The surface that this nanobody covered on its target, a HicB family antitoxin from a type II toxin-antitoxin system of Lactobacillus helveticus, had two parts. One was a patch of loop and strand offering aromatic rings and exposed backbone. The other was a helical face mixing nonpolar and charged side chains.

Target sequence: MILYFEKFHKNSDNQYEVSFPDLEPYAATYGDTLEEAIQSAHDSLTGYLLTEEDFHEEVPTPTDDPEKFKLKEPNFLVPVQVDLQLEREKEENKLVKKKL

Starting nanobody: QLQLVESGGGLVQPGGSLRLSCEASGFTLSRYNIYWYRQAPGKQRELVAFINIYDGIDYADSVKGRFTISRDNAKNTVYLQMNSLRPEDTAIYYCAKWGKEGPRRLLYWGKGTPVTVSS

Backbone model:
Amino acid sequence: MILYFEKFHKNSDNQYEVSFPDLEPYAATYGDTLEEAIQSAHDSLTGYLLTEEDFHEEVPTPTDDPEKFKLKEPNFLVPVQVDLQLEREKEENKLVKKKL
Amino acid sequence: QLQLVESGGGLVQPGGSLRLSCEASGFTLSRYNIYWYRQAPGKQRELVAFINIYDGIDYADSVKGRFTISRDNAKNTVYLQMNSLRPEDTAIYYCAKWGKEGPRRLLYWGKGTPVTVSS
């Protein structure tokens, strides 16, 4: 299990913009609802971590104290937890091909 | 139809410059995180440059200070300006997109544009 904090910002079009302060600029995403944004953030973080693992790259150490981000309203933090071993097993079972 | 088309590759001398283009058709490129990767013969594909949907940018250490990624939303195009080129930059360069539709499911590659740096 690995945990990163995601930063949410609701923009003028009522979308939830998502970034991961510890991973900037990577894993950025959005959702049209909070529920979509939470799911998209988990998917984006999972994809980033699996990709870095495939390329044998180290990922930044997660910040352990959310107050260190010094967020200003209306931004807010949500913790996102990924079981990377489980997500790897799911990917291997699907045998998904990427196409152009 | 959805396409990413790379262009601008070619043969150039060491120390030269090239500008690669990645033009999207059938979708709005600014809604996706955009990667430039490269692959030399017999080597693994490696990340070169990245721009996210909010214009956040990163580069591989091997190209920092020499390469610049940028986006022109009006032309639906991402560019990679490559300066001070070295023989080790020789590779096929690919652009790819990554969006909100989940991890790696919509990683979509162009056909690539070859770059050769040789005297």

Residues are numbered sequentially along each chain, not by an antibody scheme. Every structure here was predicted, and every statement about binding was inferred from those predictions without any measurement.

In the starting design, the nanobody's CDR2 lay across target P25, Y26 and A28 to Y30. Framework Y37 rested against target F55, and R104 of CDR3 formed salt bridges with target D54 and E91. This design was the first running best.

## Mutant 1: N52->S

N52->S in CDR2 was predicted to diminish binding greatly. N52 had hydrogen-bonded to the backbone of target P25 and packed against A28, whereas the mutant could not be placed reliably on the target. Serine can also form hydrogen bonds, but may have been too short to make this one.

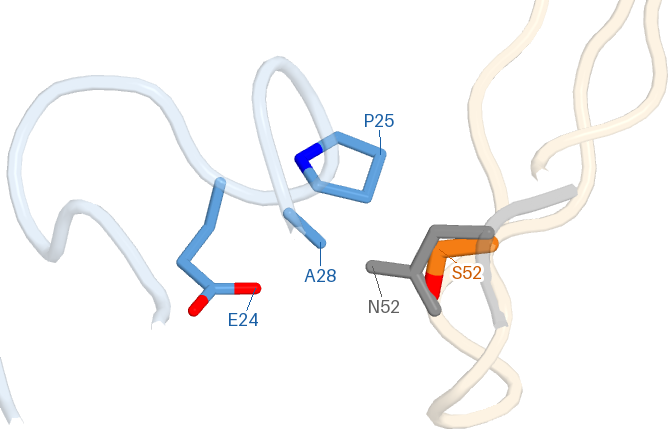
N52->S overlaid on the earlier pose, with the old side chain in gray, the new one in orange and target E24, P25 and A28 in blue. Here and below, any dashes link polar atoms that lie close in one sampled model; the text counts only contacts that most of the models share.

## Mutant 2: N33->I + F50->M

N33->I + F50->M gave a far poorer predicted binder. In CDR1, N33 had hydrogen-bonded to the backbone of target A28, while F50 in CDR2 had covered target P25 and Y26. No dependable pose emerged. Losing either the polar amide or the flat ring could have been responsible.

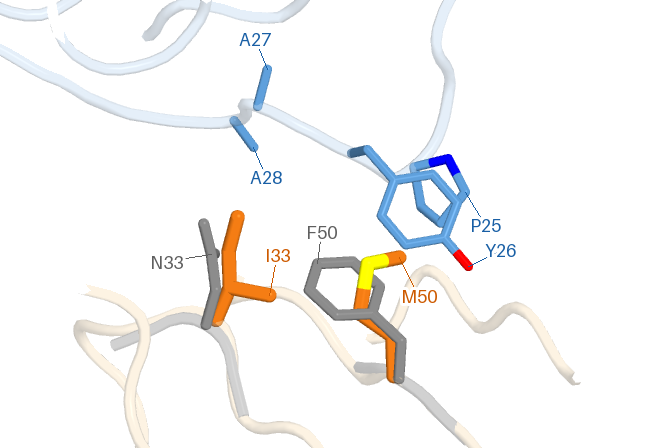
N33->I + F50->M overlaid on the earlier pose, beside target P25, Y26, A27 and A28.

## Mutant 3: N33->D + Y54->F

N33->D + Y54->F was predicted to boost binding, and the mutant became the running best. D33 gave up the bond to target A28 and only grazed A27 and A28. In CDR2, F54 lacked the hydroxyl to bond with the backbone of target T29, but packed against that residue as well as E17 and A28.

The pose also shifted. Binder Y35, W98 and L107 settled against target Y26, S44 and T51, respectively, while binder I53 left target A28 and binder R104 left target L50 and D54. The new packing may have outweighed the losses, though neither mutation could be credited alone.

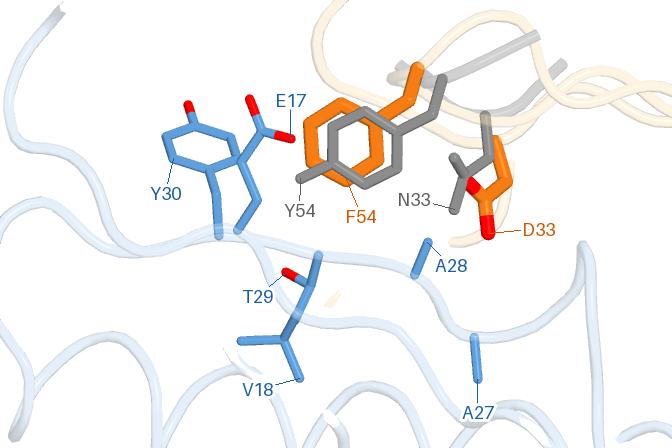
N33->D + Y54->F with target E17, A27, A28 and T29.

## Mutant 4: I53->L + F54->K

Predicted binding was much weaker with I53->L + F54->K. These CDR2 neighbours had together covered target E17 and A28 to Y30, and the mutant had no convincing placement. Leucine branches differently from isoleucine, and lysine replaces a broad ring with a flexible, charged chain, so either could have spoiled the fit.

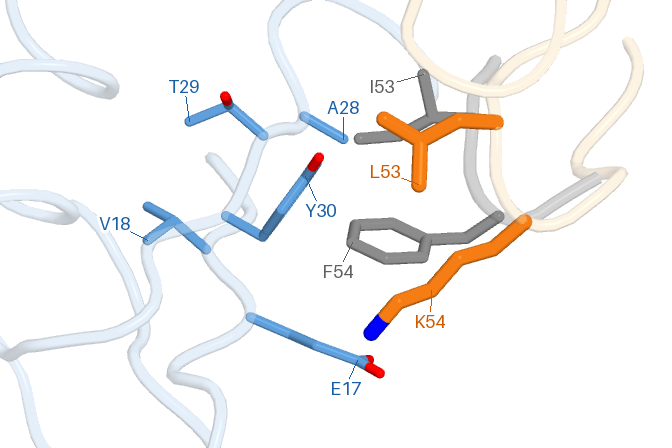
I53->L + F54->K overlaid on the earlier pose, near target E17, A28, T29 and Y30.

## Mutant 5: D58->Y

D58->Y in CDR2 was predicted to be strongly deleterious. The aspartate had nestled against target P25 and Y26 and hydrogen-bonded to Y26. With tyrosine, the nanobody's position became uncertain, suggesting that a bulky ring could not stand in for a compact hydrogen-bond acceptor beside this loop.

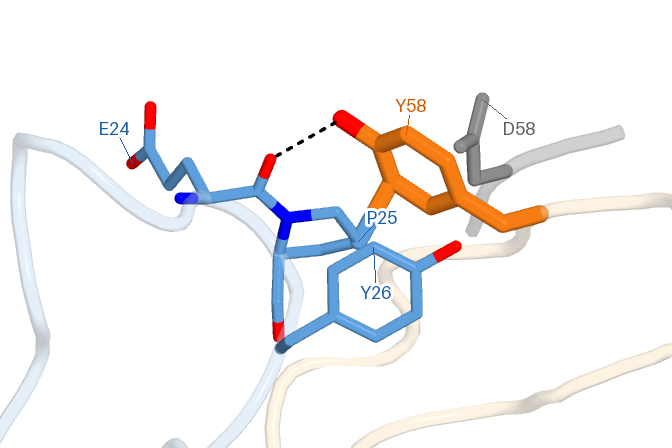
D58->Y beside target E24, P25 and Y26.

## Mutant 6: L106->R

L106->R in CDR3 was predicted to be beneficial and was carried forward. Leucine had packed against target L50, whereas arginine formed salt bridges with target D54 and E91, despite lying near the positive R88. Binder R105 also gained packing against target T46 and salt bridges with E87 and E91. The benefit plausibly came from both arginines engaging this acidic region.

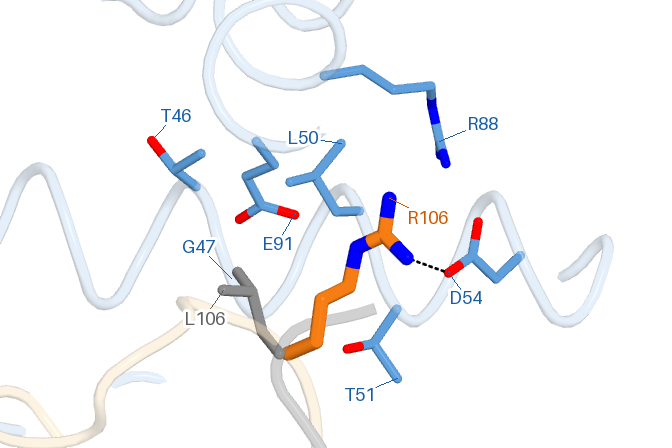
L106->R among target T46, L50, D54, R88 and E91.

## Mutant 7: R106->H + L107->D

R106->H + L107->D was a poorer predicted binder than the new running best. Neither replacement held a steady contact, so the bridges from binder position 106 and the packing of L107 against target T51 disappeared. Binder R105 also lost its bridge to target D43. Making CDR3 more negative probably suited this acidic surface poorly.

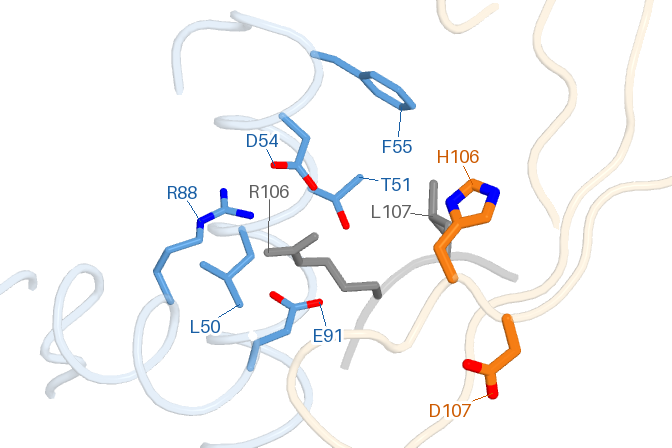
R106->H + L107->D with target T51, D54, F55 and E91.

## Mutant 8: G56->P + R104->K

G56->P + R104->K was predicted to be harmful. Position 56 in CDR2 only brushed target P25 before and after. In CDR3, R104 had lain against target L95, while lysine made only glancing contact with E91 and L95. The cost may have come from reduced packing or from proline constraining the CDR2 backbone.

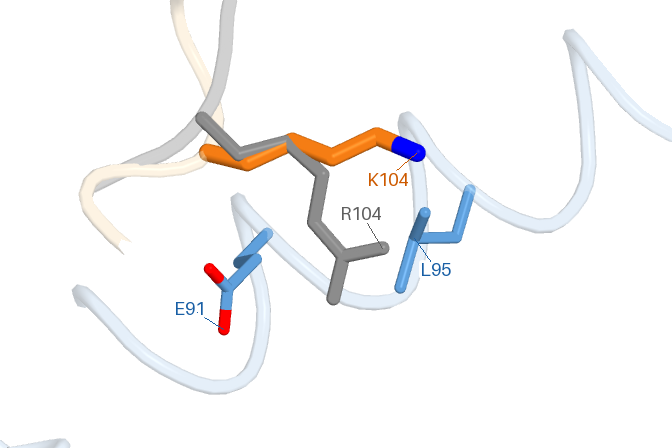
R104->K near target E91 and L95.

## Mutant 9: I53->P

I53->P in CDR2 was predicted to diminish binding. Isoleucine had packed against target T29 and Y30, but proline scarcely reached even A28. Because its side chain folds back onto the backbone, proline probably could not cover the target strand as isoleucine had.

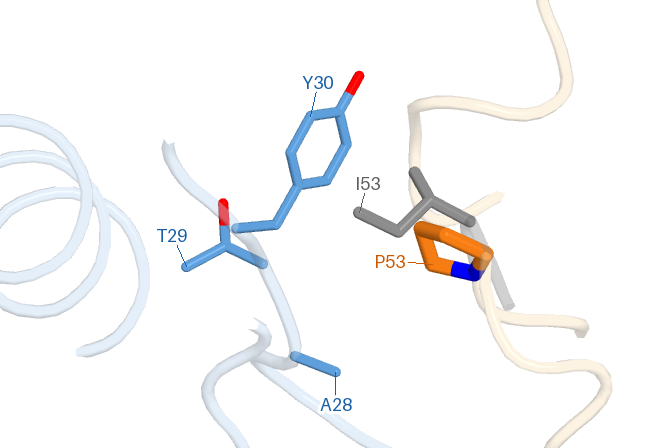
I53->P beside target A28, T29 and Y30.

## Mutant 10: R106->S

With R106->S, predicted binding was weaker. Serine made no lasting contact in place of the bridges to target D54 and E91. Nearby, binder W98, K100 and R105 lost interactions with target S44, Y30 and D43, respectively. The arginine may therefore have helped position the rest of CDR3, besides supplying charge.

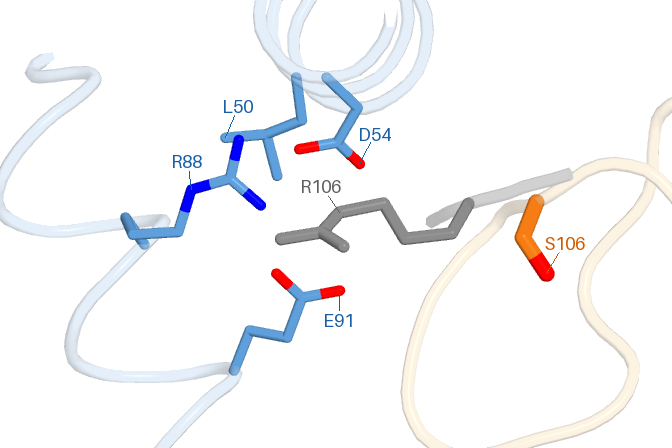
R106->S with target L50, D54, R88 and E91.

## Mutant 11: L107->F

L107->F in CDR3 was predicted to be deleterious. Phenylalanine still packed against target T51, but binder Y35 and W109 came away from target Y26 and F55, and binder K100 lost its hydrogen bond to the backbone of target Y30. The larger ring seemed to keep its own contact at the expense of others.

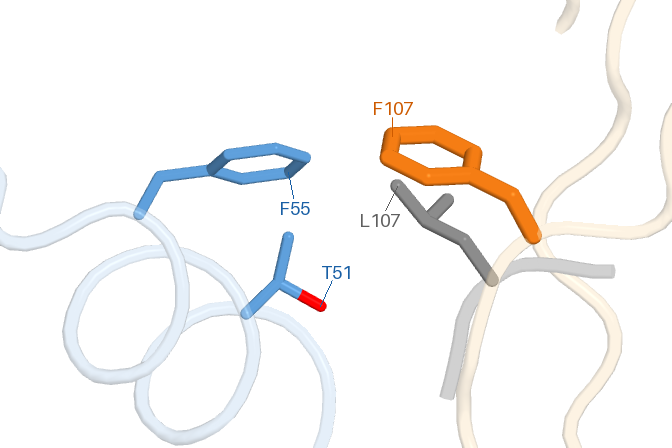
L107->F next to target T51 and F55.

## Mutant 12: I57->D

I57->D in CDR2 made a poorer predicted binder. Both residues only skimmed target P25, so the contacts did not explain the result. One possibility was that a negative charge next to binder D58 disturbed the loop.

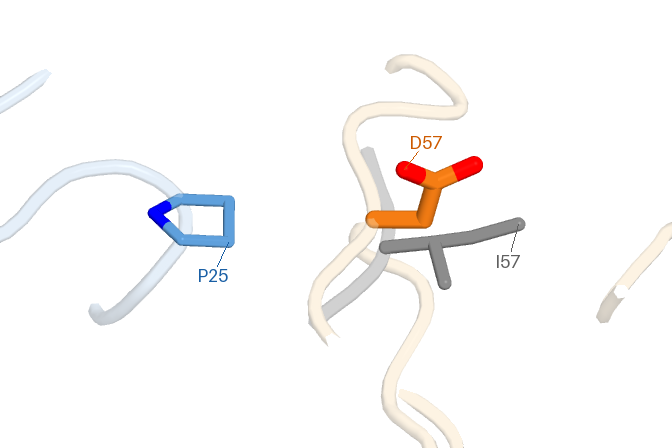
I57->D near target P25.

## Mutant 13: D33->T + R106->K

D33->T + R106->K was predicted to be very harmful. D33 had lightly touched target A27 and A28, while R106 had bridged to target D54 and E91. Although lysine preserved the positive charge, no trustworthy pose was found. Its shorter reach, the branching of threonine in CDR1, or both may have mattered.

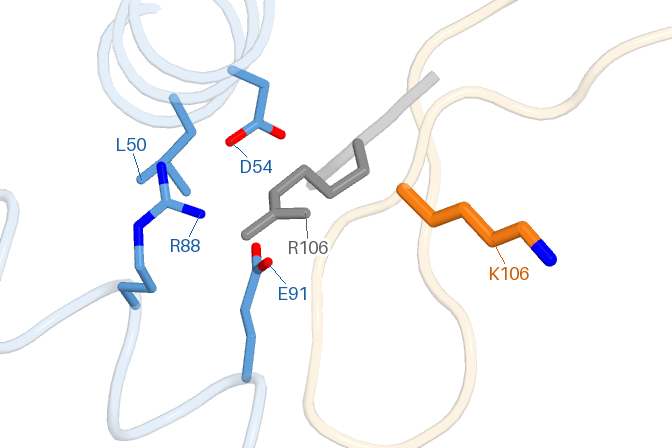
R106->K overlaid on the earlier pose, with target L50, D54, R88 and E91.

## Mutant 14: N52->I + R104->W

Predicted binding was far weaker with N52->I + R104->W. N52 had bonded to the backbone of target P25 and R104 had leaned on target L95, but the mutant could not be positioned with confidence. Isoleucine's side chain cannot hydrogen-bond, which fitted the earlier result with serine, although the bulky tryptophan may also have contributed.

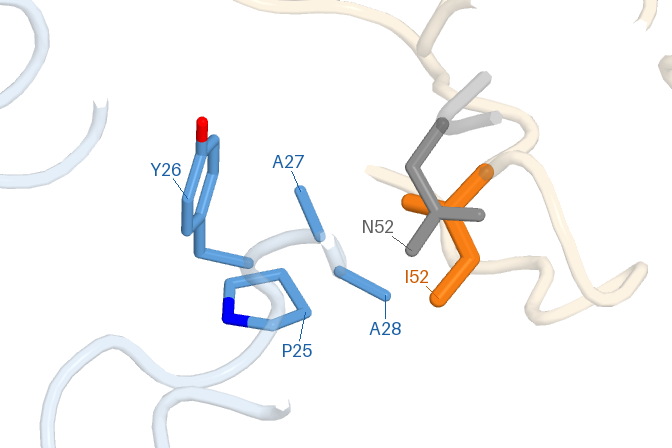
N52->I beside target P25, Y26, A27 and A28.

## Mutant 15: K100->H

K100->H in CDR3 was predicted to be neutral, and the running best kept lysine. Histidine traded packing and a hydrogen bond at target Y30 for packing against D43. Binder P103 gained contact with target L95 and K98, while binder R105 stopped packing against target D43. These exchanges apparently balanced out.

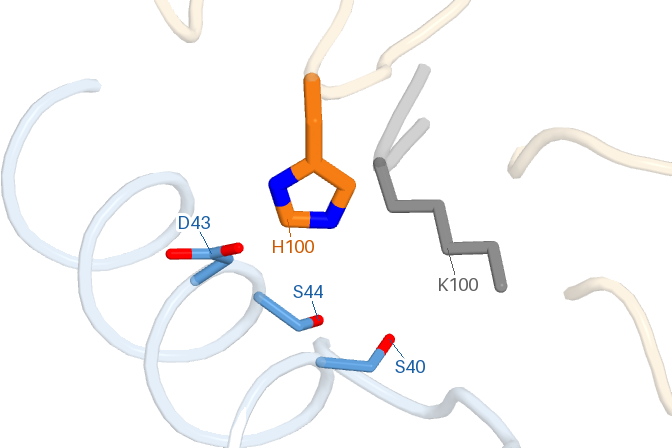
K100->H near target S40, D43 and S44, with the old binder overlaid on the new pose.

## Mutant 16: P103->Q

P103->Q in CDR3 was predicted to be harmless but no better, and was not kept. Proline had grazed target K98, whereas glutamine packed against K94. Among other changes, binder R31 gained a hydrogen bond to target Y30 as binder K100 lost one, and binder R106 lost its bridge to target D54. Gains and losses again seemed to cancel.

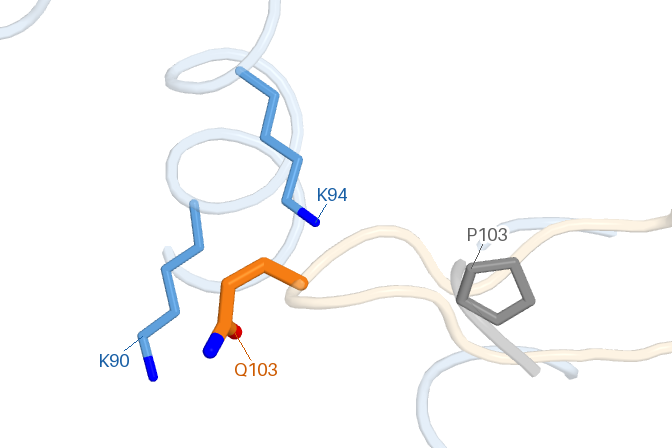
P103->Q near target K90 and K94, with the old binder overlaid on the new pose.

## Mutant 17: D33->N + P103->G

D33->N + P103->G was predicted to be helpful, and both mutations were kept. N33 restored the hydrogen bond to the backbone of target A28, and the backbone of G103 bonded to target K94, perhaps because glycine let CDR3 bend more freely. Binder N52 and I53 closed onto target A28, and framework Q44 met target F55.

In exchange, binder F54 left target T29, binder K100 lost its bond to target Y30, and binder R106 lost its bridge to target D54. The gain could not be assigned to either mutation alone.

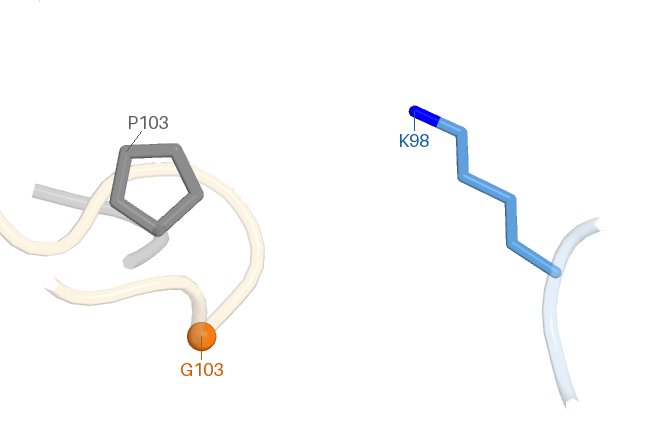
P103->G near target K98.

## What the predictions favored

Mutant 17 was the best design overall. It differed from the start by Y54->F + P103->G + L106->R and was a far better predicted binder, although its modelled interface carried only moderate confidence.

Final nanobody: QLQLVESGGGLVQPGGSLRLSCEASGFTLSRYNIYWYRQAPGKQRELVAFINIFDGIDYADSVKGRFTISRDNAKNTVYLQMNSLRPEDTAIYYCAKWGKEGGRRRLYWGKGTPVTVSS

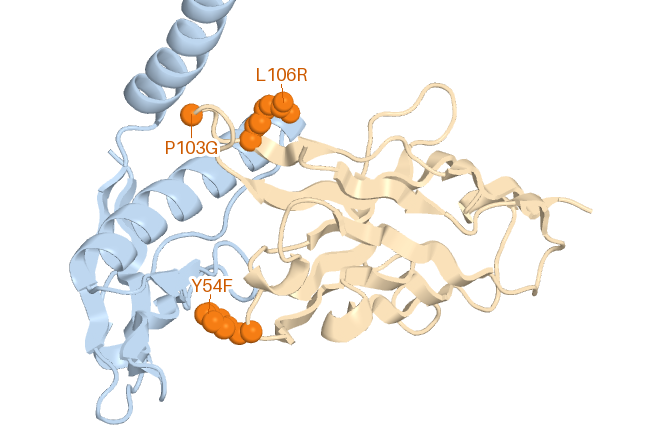
The whole final complex, with the target in pale blue, the binder in pale orange and side chains that differ from the start as orange spheres.

Against the target's loop and strand, from P25 to Y30, the predictions favored compact polar groups surrounded by nonpolar packing. Binder N52 and D58 supplied hydrogen bonds and I53 supplied a branched hydrophobic side chain, each supported by a single mutation. The amide of N33 and the rings of F50 and F54 completed this patch, but were only tested in pairs of mutations.

Against the helices, the predictions favored a positively charged CDR3, with R105 reaching target D43, E87 and E91, and W98 and L107 packing alongside. Framework Y37, Q44 and W109 covered target F55, and glycine at binder position 103 offered its backbone to target K94. Arginine outperformed leucine and serine at binder position 106, yet it was not among the final steady contacts, so its role may have been partly indirect.

The changes to avoid in the binder, according to the predictions, were shortening N52, adding aromatic bulk at 58 or 107, and placing proline at 53, aspartate at 57 or a small neutral residue at 106.